The target is a YrhA family protein.

Target sequence: MKELLGKIADEQAAAAEFIQGPAAPQDIEALATALKIQMSATLPDDMRAYLSLSNGTDFNGLVLYGAFQSTDKPGPGGFWQGLIAANSEWREAGDHDTYVILGETGMDLLTVGLRGQSATSRDRMSGDQIESFPSVAAMLESYLLQHIHA

Starting binder sequence: SDRAYIGRFRANVRQLQRRPRRARNPAAFRAWLERLAPEYRERMARRAGRAPAELRRLGRRYLGVIERLIEALQ

Predicted complex (target, then binder):
Amino acid sequence: MKELLGKIADEQAAAAEFIQGPAAPQDIEALATALKIQMSATLPDDMRAYLSLSNGTDFNGLVLYGAFQSTDKPGPGGFWQGLIAANSEWREAGDHDTYVILGETGMDLLTVGLRGQSATSRDRMSGDQIESFPSVAAMLESYLLQHIHA
Amino acid sequence: SDRAYIGRFRANVRQLQRRPRRARNPAAFRAWLERLAPEYRERMARRAGRAPAELRRLGRRYLGVIERLIEALQ
């Protein structure tokens, strides 16, 4: 995880793009509380670990959501697409209420069950399962690796 | 239902168009879309026999949006 995010940060620096720093611990806990209250969902430990390294990712077509949306603080302190706000928008469109969406590509949604189980990538148009992963960490690392080598 | 599929299509277009990299690095965003279009076309082809007709139609529209964005970013 940390090594892959470091490679992304190096490429972003070379391209003069914003590099996301860690989410503040207070924002990670507030996110966990908001997920529980608003979506009846648990923030997975693997996603907490990711947010402790990077408050979202937007690189080469991969978006991993940050703790909270902030349009006023680009860069390390904020991310334009927070996890709760993104899920609220997806859920307005219909289904998607039986999982939490952690990120997206042009073709896929990266999802986890409401209790933090069943890391699953899905077709972004239908919601149908594309691939099952043994963990959220494995799913995130798979997509980070794919988008580094793309 | 047809309403759910249309809603998903609209959300998919909005999320695609809101990518921050689009505004800050249009050339990189266009290059990414140019890779995405053939990959998405292949996904649609592999799923054609299993997807409802409405979903297939909306997938073609989504591909059309991708192609129009590529043209707009030239």

All structures and outcomes here are computed predictions about the interface, not measurements.

Problem. The binder takes leucine in place of Ala11, which rests on target Trp90, and asparagine in place of Gly59, which has no steady partner. Is that a gain or a loss for binding?

Solution. A predicted gain, and this design becomes the reference for comparison. Leu11 spans target Glu89, Trp90 and Ala93, while Asn59 grazes target Met125. Leucine probably covers more surface, though the step does not separate the changes.

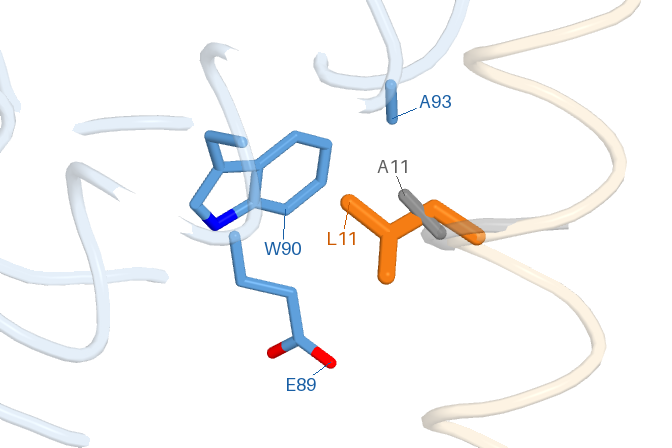
Leucine (orange) in place of Ala11 (gray), with target Glu89, Trp90 and Ala93 (blue). Here and below, any dashes link polar atoms that lie close in one sampled model; only those that persist from model to model count as bonds in the text.

Problem. Take phenylalanine in place of that Leu11 and asparagine in place of Tyr62, which lies against target Met125. Should this variant bind worse than the reference?

Solution. Yes, far worse in the prediction, with no reliable placement on the target. Crowding at binder position 11 or loss of the tyrosine ring could be responsible.

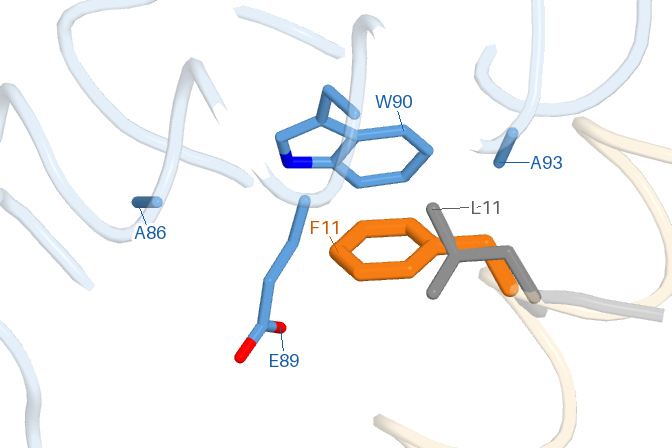
Phenylalanine in place of Leu11, with target Glu89, Trp90 and Ala93.

Problem. Binder Phe9 also leans on target Met125. What happens with methionine in place of Phe9?

Solution. Predicted binding deteriorates sharply. Met9 still meets target Met125, so the contacts do not explain it. Perhaps a rigid ring supports this patch better than a flexible chain.

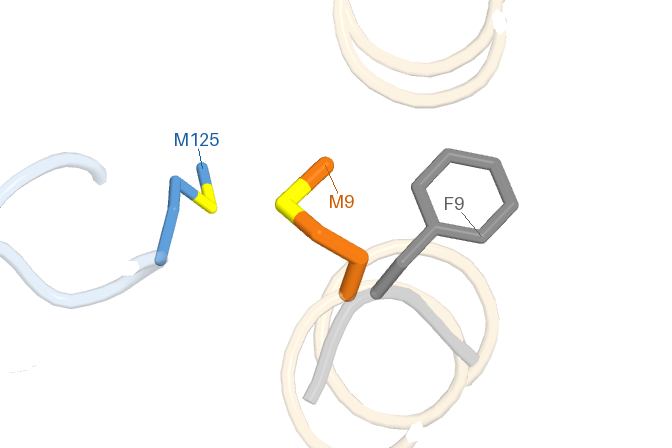
Methionine in place of Phe9, with target Met125.

Problem. Imagine lysine in place of Arg22 and aspartate in place of Tyr62, residues that touch target Phe79 and Met125 respectively. How would affinity compare?

Solution. Expected affinity is much lower, and the bound arrangement is uncertain. A charge beside the target's oily methionine is plausibly costly, though the lysine may contribute.

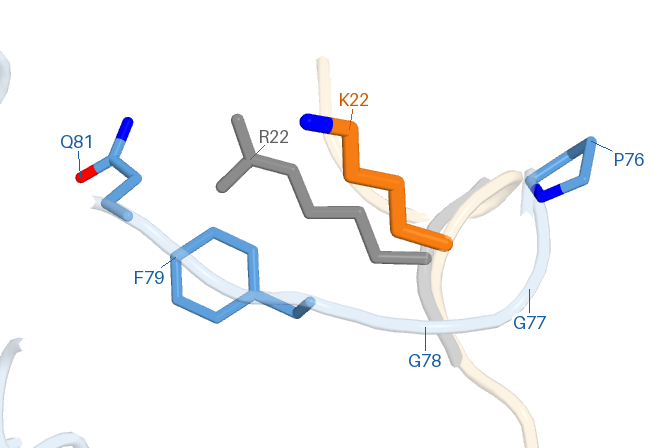
Lysine in place of Arg22, overlaid on the reference pose, with target Pro76, Phe79 and Gln81.

Problem. Consider valine in place of Arg21, phenylalanine in place of Leu36, arginine in place of Glu39 and tyrosine in place of Asn59. Arg21 has no steady partner, Leu36 covers target Gly106 and Met107, Glu39 meets the same Met107, and Asn59 grazes target Met125. Would the binder hold more firmly?

Solution. No, the modelled hold is much weaker. Tyr59 hydrogen-bonds to target Asp123, but Phe36 loses target Gly106, and Val21 and Arg39 only brush the surface. Poorer packing around target Met107 may outweigh the new bond.

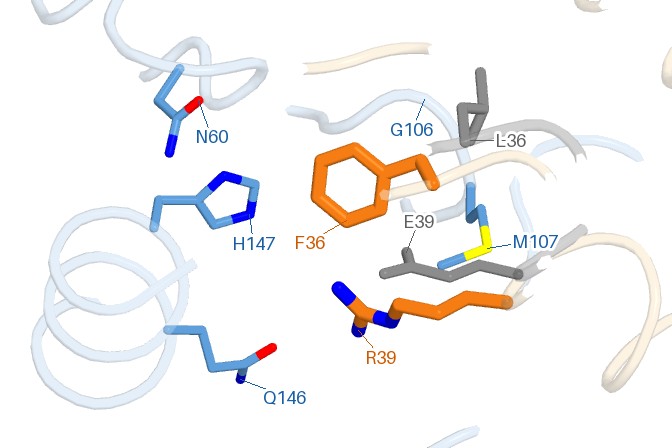
Phenylalanine in place of Leu36 and arginine in place of Glu39, with target Gly106, Met107 and Gln146.

Problem. Binder Gln15 hydrogen-bonds to target Glu89 and Arg124. Is isoleucine in place of Gln15 a gain or a loss?

Solution. A computed gain, and the reference adopts it. Ile15 settles against target Trp90. Covering that ring seems worth more than hydrogen bonds for which water competes.

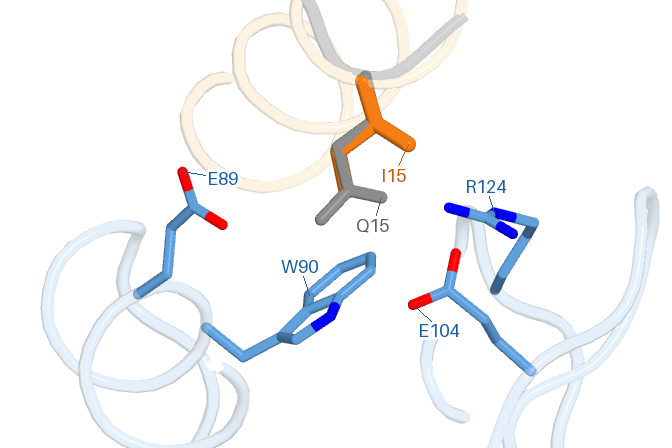
Isoleucine in place of Gln15, with target Glu89, Trp90 and Arg124.

Problem. Binder Ala4 skims target Ala93 and Gly94, and binder Arg24 lies against target Glu17 and Pro76. Should asparagine in place of Ala4, with histidine in place of Arg24, weaken binding?

Solution. No, predicted binding is about the same, and the reference stands. Asn4 still skims target Gly94 and His24 keeps target Pro76, suggesting tolerant positions.

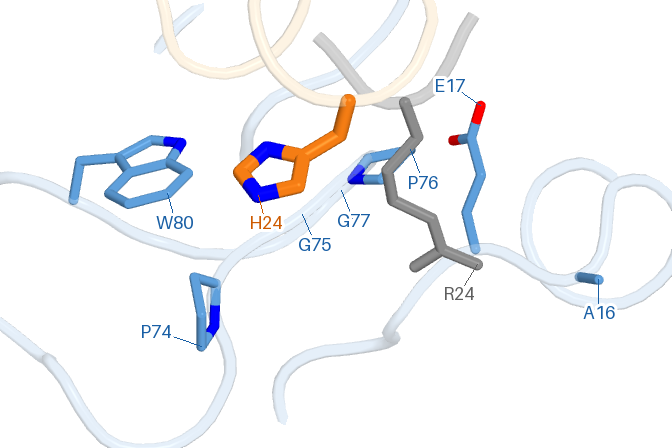
Histidine in place of Arg24, with target Glu17 and Pro76.

Problem. This step puts isoleucine in place of Arg8, glutamine in place of Ile15, asparagine in place of Tyr40 and glutamate in place of Ala72. Arg8 salt-bridges to target Asp95 and touches target Trp90, Met125 and Ser126. Ile15 meets that tryptophan, Tyr40 spans target Met107 and Met125, and Ala72 has no steady partner. What happens to binding?

Solution. It is predicted to deteriorate greatly, leaving no dependable complex. Losing a salt bridge together with packing on both methionines is a likely cause, but no change is isolated.

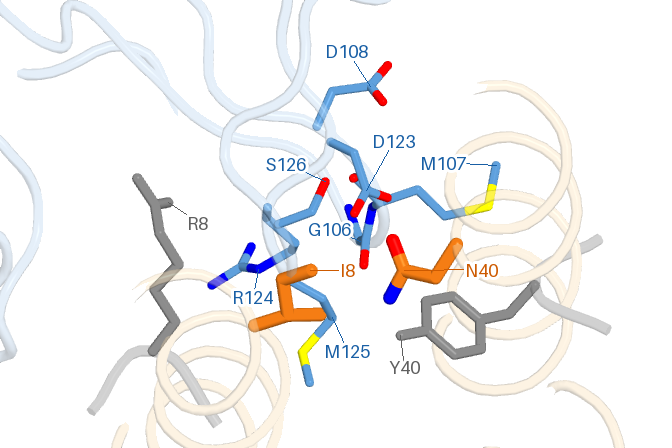
Isoleucine in place of Arg8 and asparagine in place of Tyr40, overlaid on the reference pose, with target Met107, Met125 and Ser126.

Problem. Binder Arg47 pairs with target Asp128 and touches target Ile130, while binder Asn59 grazes target Met125. With glutamine in place of Arg47 and aspartate in place of Asn59, how would affinity compare?

Solution. Computed affinity is far lower. The binder shifts, Gln47 finds no lasting partner, and Asp59 still only grazes. Both changes make the binder more negative, which probably suits this acidic region poorly.

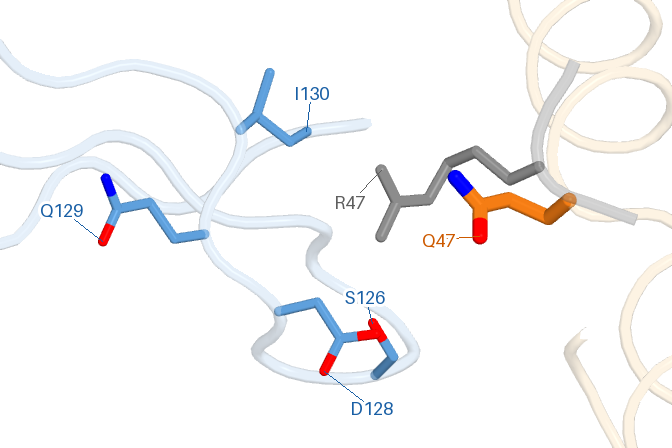
Glutamine in place of Arg47, with target Asp128 and Ile130.

Problem. Ala51, in a binder loop, makes no lasting target contact. Would histidine in place of Ala51 give a firmer hold?

Solution. No, the predicted hold is about as firm, and the change is not kept. His51 hydrogen-bonds to target Asp128, but packing lost elsewhere on target Met125 and Ser126 may offset that.

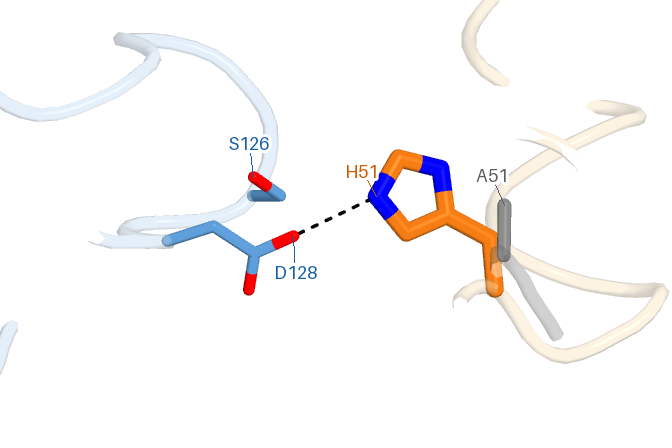
Histidine in place of Ala51, with target Ser126 and Asp128.

Problem. Take alanine in place of both Leu11 and Pro20, glycine in place of Asn59 and glutamate in place of Tyr62. Leu11 covers the target's Trp90 patch and Pro20 has no steady partner, while Asn59 brushes target Met125 and Tyr62 rests on it. A gain or a loss?

Solution. A large predicted loss, with no trustworthy placement. The step undoes an earlier gain and again removes the tyrosine ring, and either could matter.

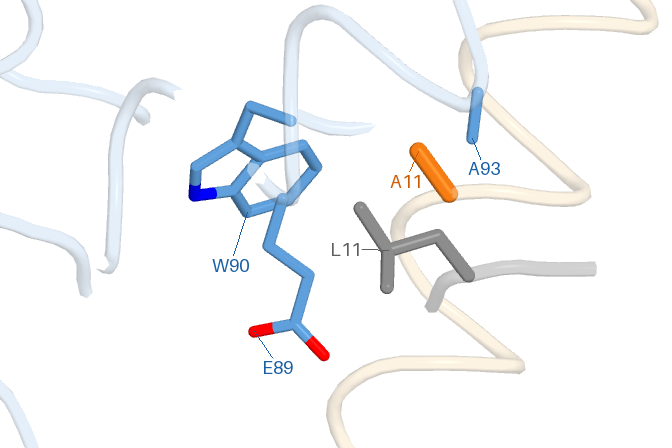
Alanine in place of Leu11, with target Glu89, Trp90 and Ala93.

Problem. Binder Trp32 lies over target Gly61 and Gly106. Should a variant with asparagine in place of Trp32 bind worse?

Solution. No, it is expected to bind about equally, and the reference stays. Asn32 meets target Asn60, and binder Arg14 gains a salt bridge to target Glu89. The large ring appears dispensable.

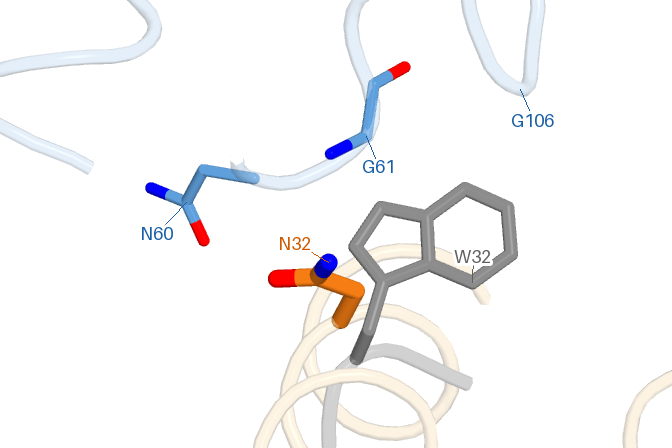
Asparagine in place of Trp32, with target Asn60, Gly61 and Gly106.

Problem. Now put threonine in place of Ile15, lysine in place of both Arg24 and Arg35, and proline in place of Leu58. Ile15 touches target Trp90, Arg24 meets target Glu17 and Pro76, Arg35 hydrogen-bonds to target Asn60, and Leu58 skims target Met125. What happens to binding?

Solution. Modelled binding deteriorates badly, and the binder's position is unresolved. Proline lacks the backbone hydrogen that helices use, so it may disrupt the third helix, though the other changes remain suspects.

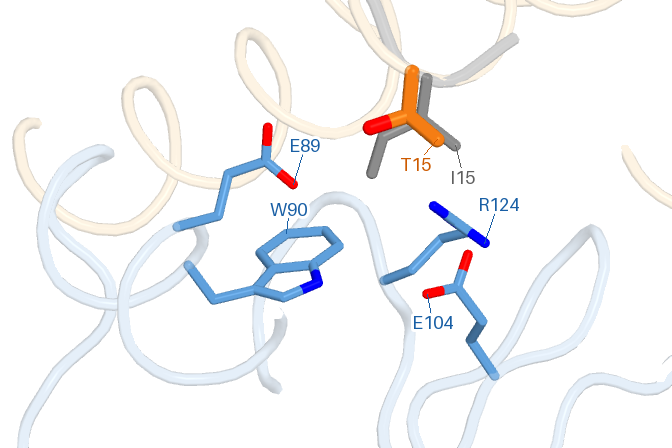
Threonine in place of Ile15, overlaid on the reference pose, with target Glu89, Trp90 and Arg124.

Problem. Binder Asn12 hydrogen-bonds to target Arg124 and rests on target Met125, which binder Leu58 skims. Imagine glutamate in place of Asn12 and phenylalanine in place of Leu58. How would affinity compare?

Solution. Predicted affinity is much lower, without a convincing complex. Glutamate might seem a natural partner for arginine, but both replacements are larger and may crowd this patch.

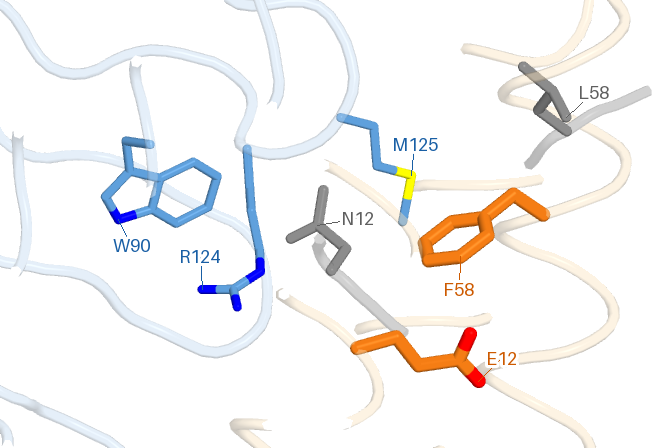
Glutamate in place of Asn12 and phenylalanine in place of Leu58, with target Trp90, Arg124 and Met125.

Problem. Consider threonine in place of Asn12, leucine in place of Arg14, arginine in place of Ala28 and asparagine in place of Trp32. Asn12 hydrogen-bonds to target Arg124, Arg14 brushes target Glu89, Ala28 has no steady partner, and Trp32 covers target Gly61 and Gly106. Would the binder hold more firmly?

Solution. Yes, the predicted hold is firmer, and this becomes the reference. Arg28 forms salt bridges with target Glu11 and Glu17 and hydrogen-bonds to target Asn60, which Asn32 also touches. Thr12 keeps a bond to target Arg124, Leu14 has no lasting contact, and Ile15 leaves target Trp90. The new charge pairs plausibly help, although Arg28 is never tested alone.

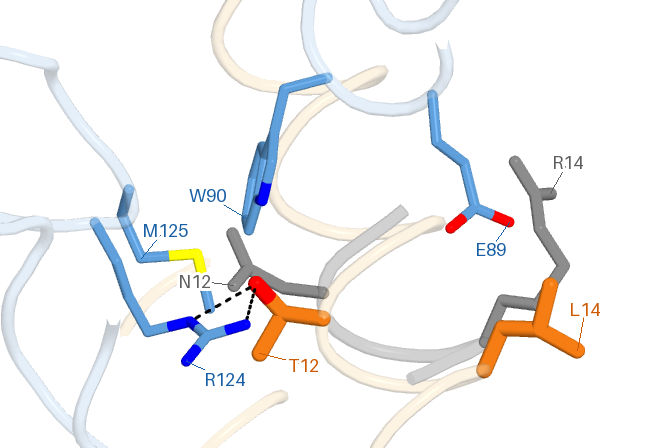
Threonine in place of Asn12 and leucine in place of Arg14, with target Glu89, Arg124 and Met125.

Problem. Binder Arg19 salt-bridges to target Asp58, while binder Ala51 remains unpartnered. Is glutamine in place of Arg19, with histidine in place of Ala51, a gain or a loss?

Solution. Neither, by the prediction, so the reference stands. Gln19 gives up the bridge and His51 hydrogen-bonds to target Asp128. The effects may cancel, or both may be small.

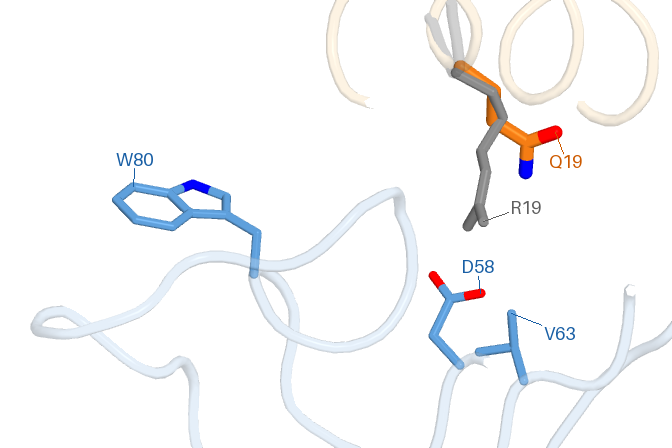
Glutamine in place of Arg19, with target Asp58, Val63 and Trp80.

The best design carries Leu11, Thr12, Leu14, Ile15, Arg28, Asn32 and Asn59. It is predicted to bind far better than the start, with a confidently modelled interface.

Final binder sequence: SDRAYIGRFRLTVLILQRRPRRARNPARFRANLERLAPEYRERMARRAGRAPAELRRLNRRYLGVIERLIEALQ

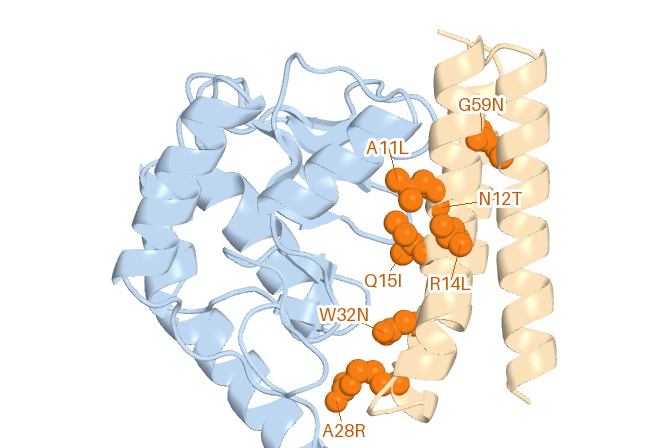
The final complex, with the target pale blue, the binder pale orange and the changed side chains as orange spheres.

What, then, does this target want? The predictions favor nonpolar cover for its tryptophan and methionines: binder Leu11 on target Trp90, binder Phe9, Leu55 and Tyr62 around target Met125, and binder Leu36 and Tyr40 on target Met107. Binder position 12 suits a compact hydrogen-bonding side chain facing target Arg124. Isoleucine is favored over glutamine at binder position 15, although its contact does not persist.

They also favor arginines facing the target's acids: binder Arg8 with target Asp95, Arg28 with target Glu11 and Glu17, Arg43 with target Asp108 and Asp123, and Arg47 with target Asp128. They disfavor methionine in place of Phe9. Less certainly, because these changes come in combinations, they warn against small polar or acidic residues at binder position 62, proline or added bulk at 58, and giving up Arg8 or Arg47.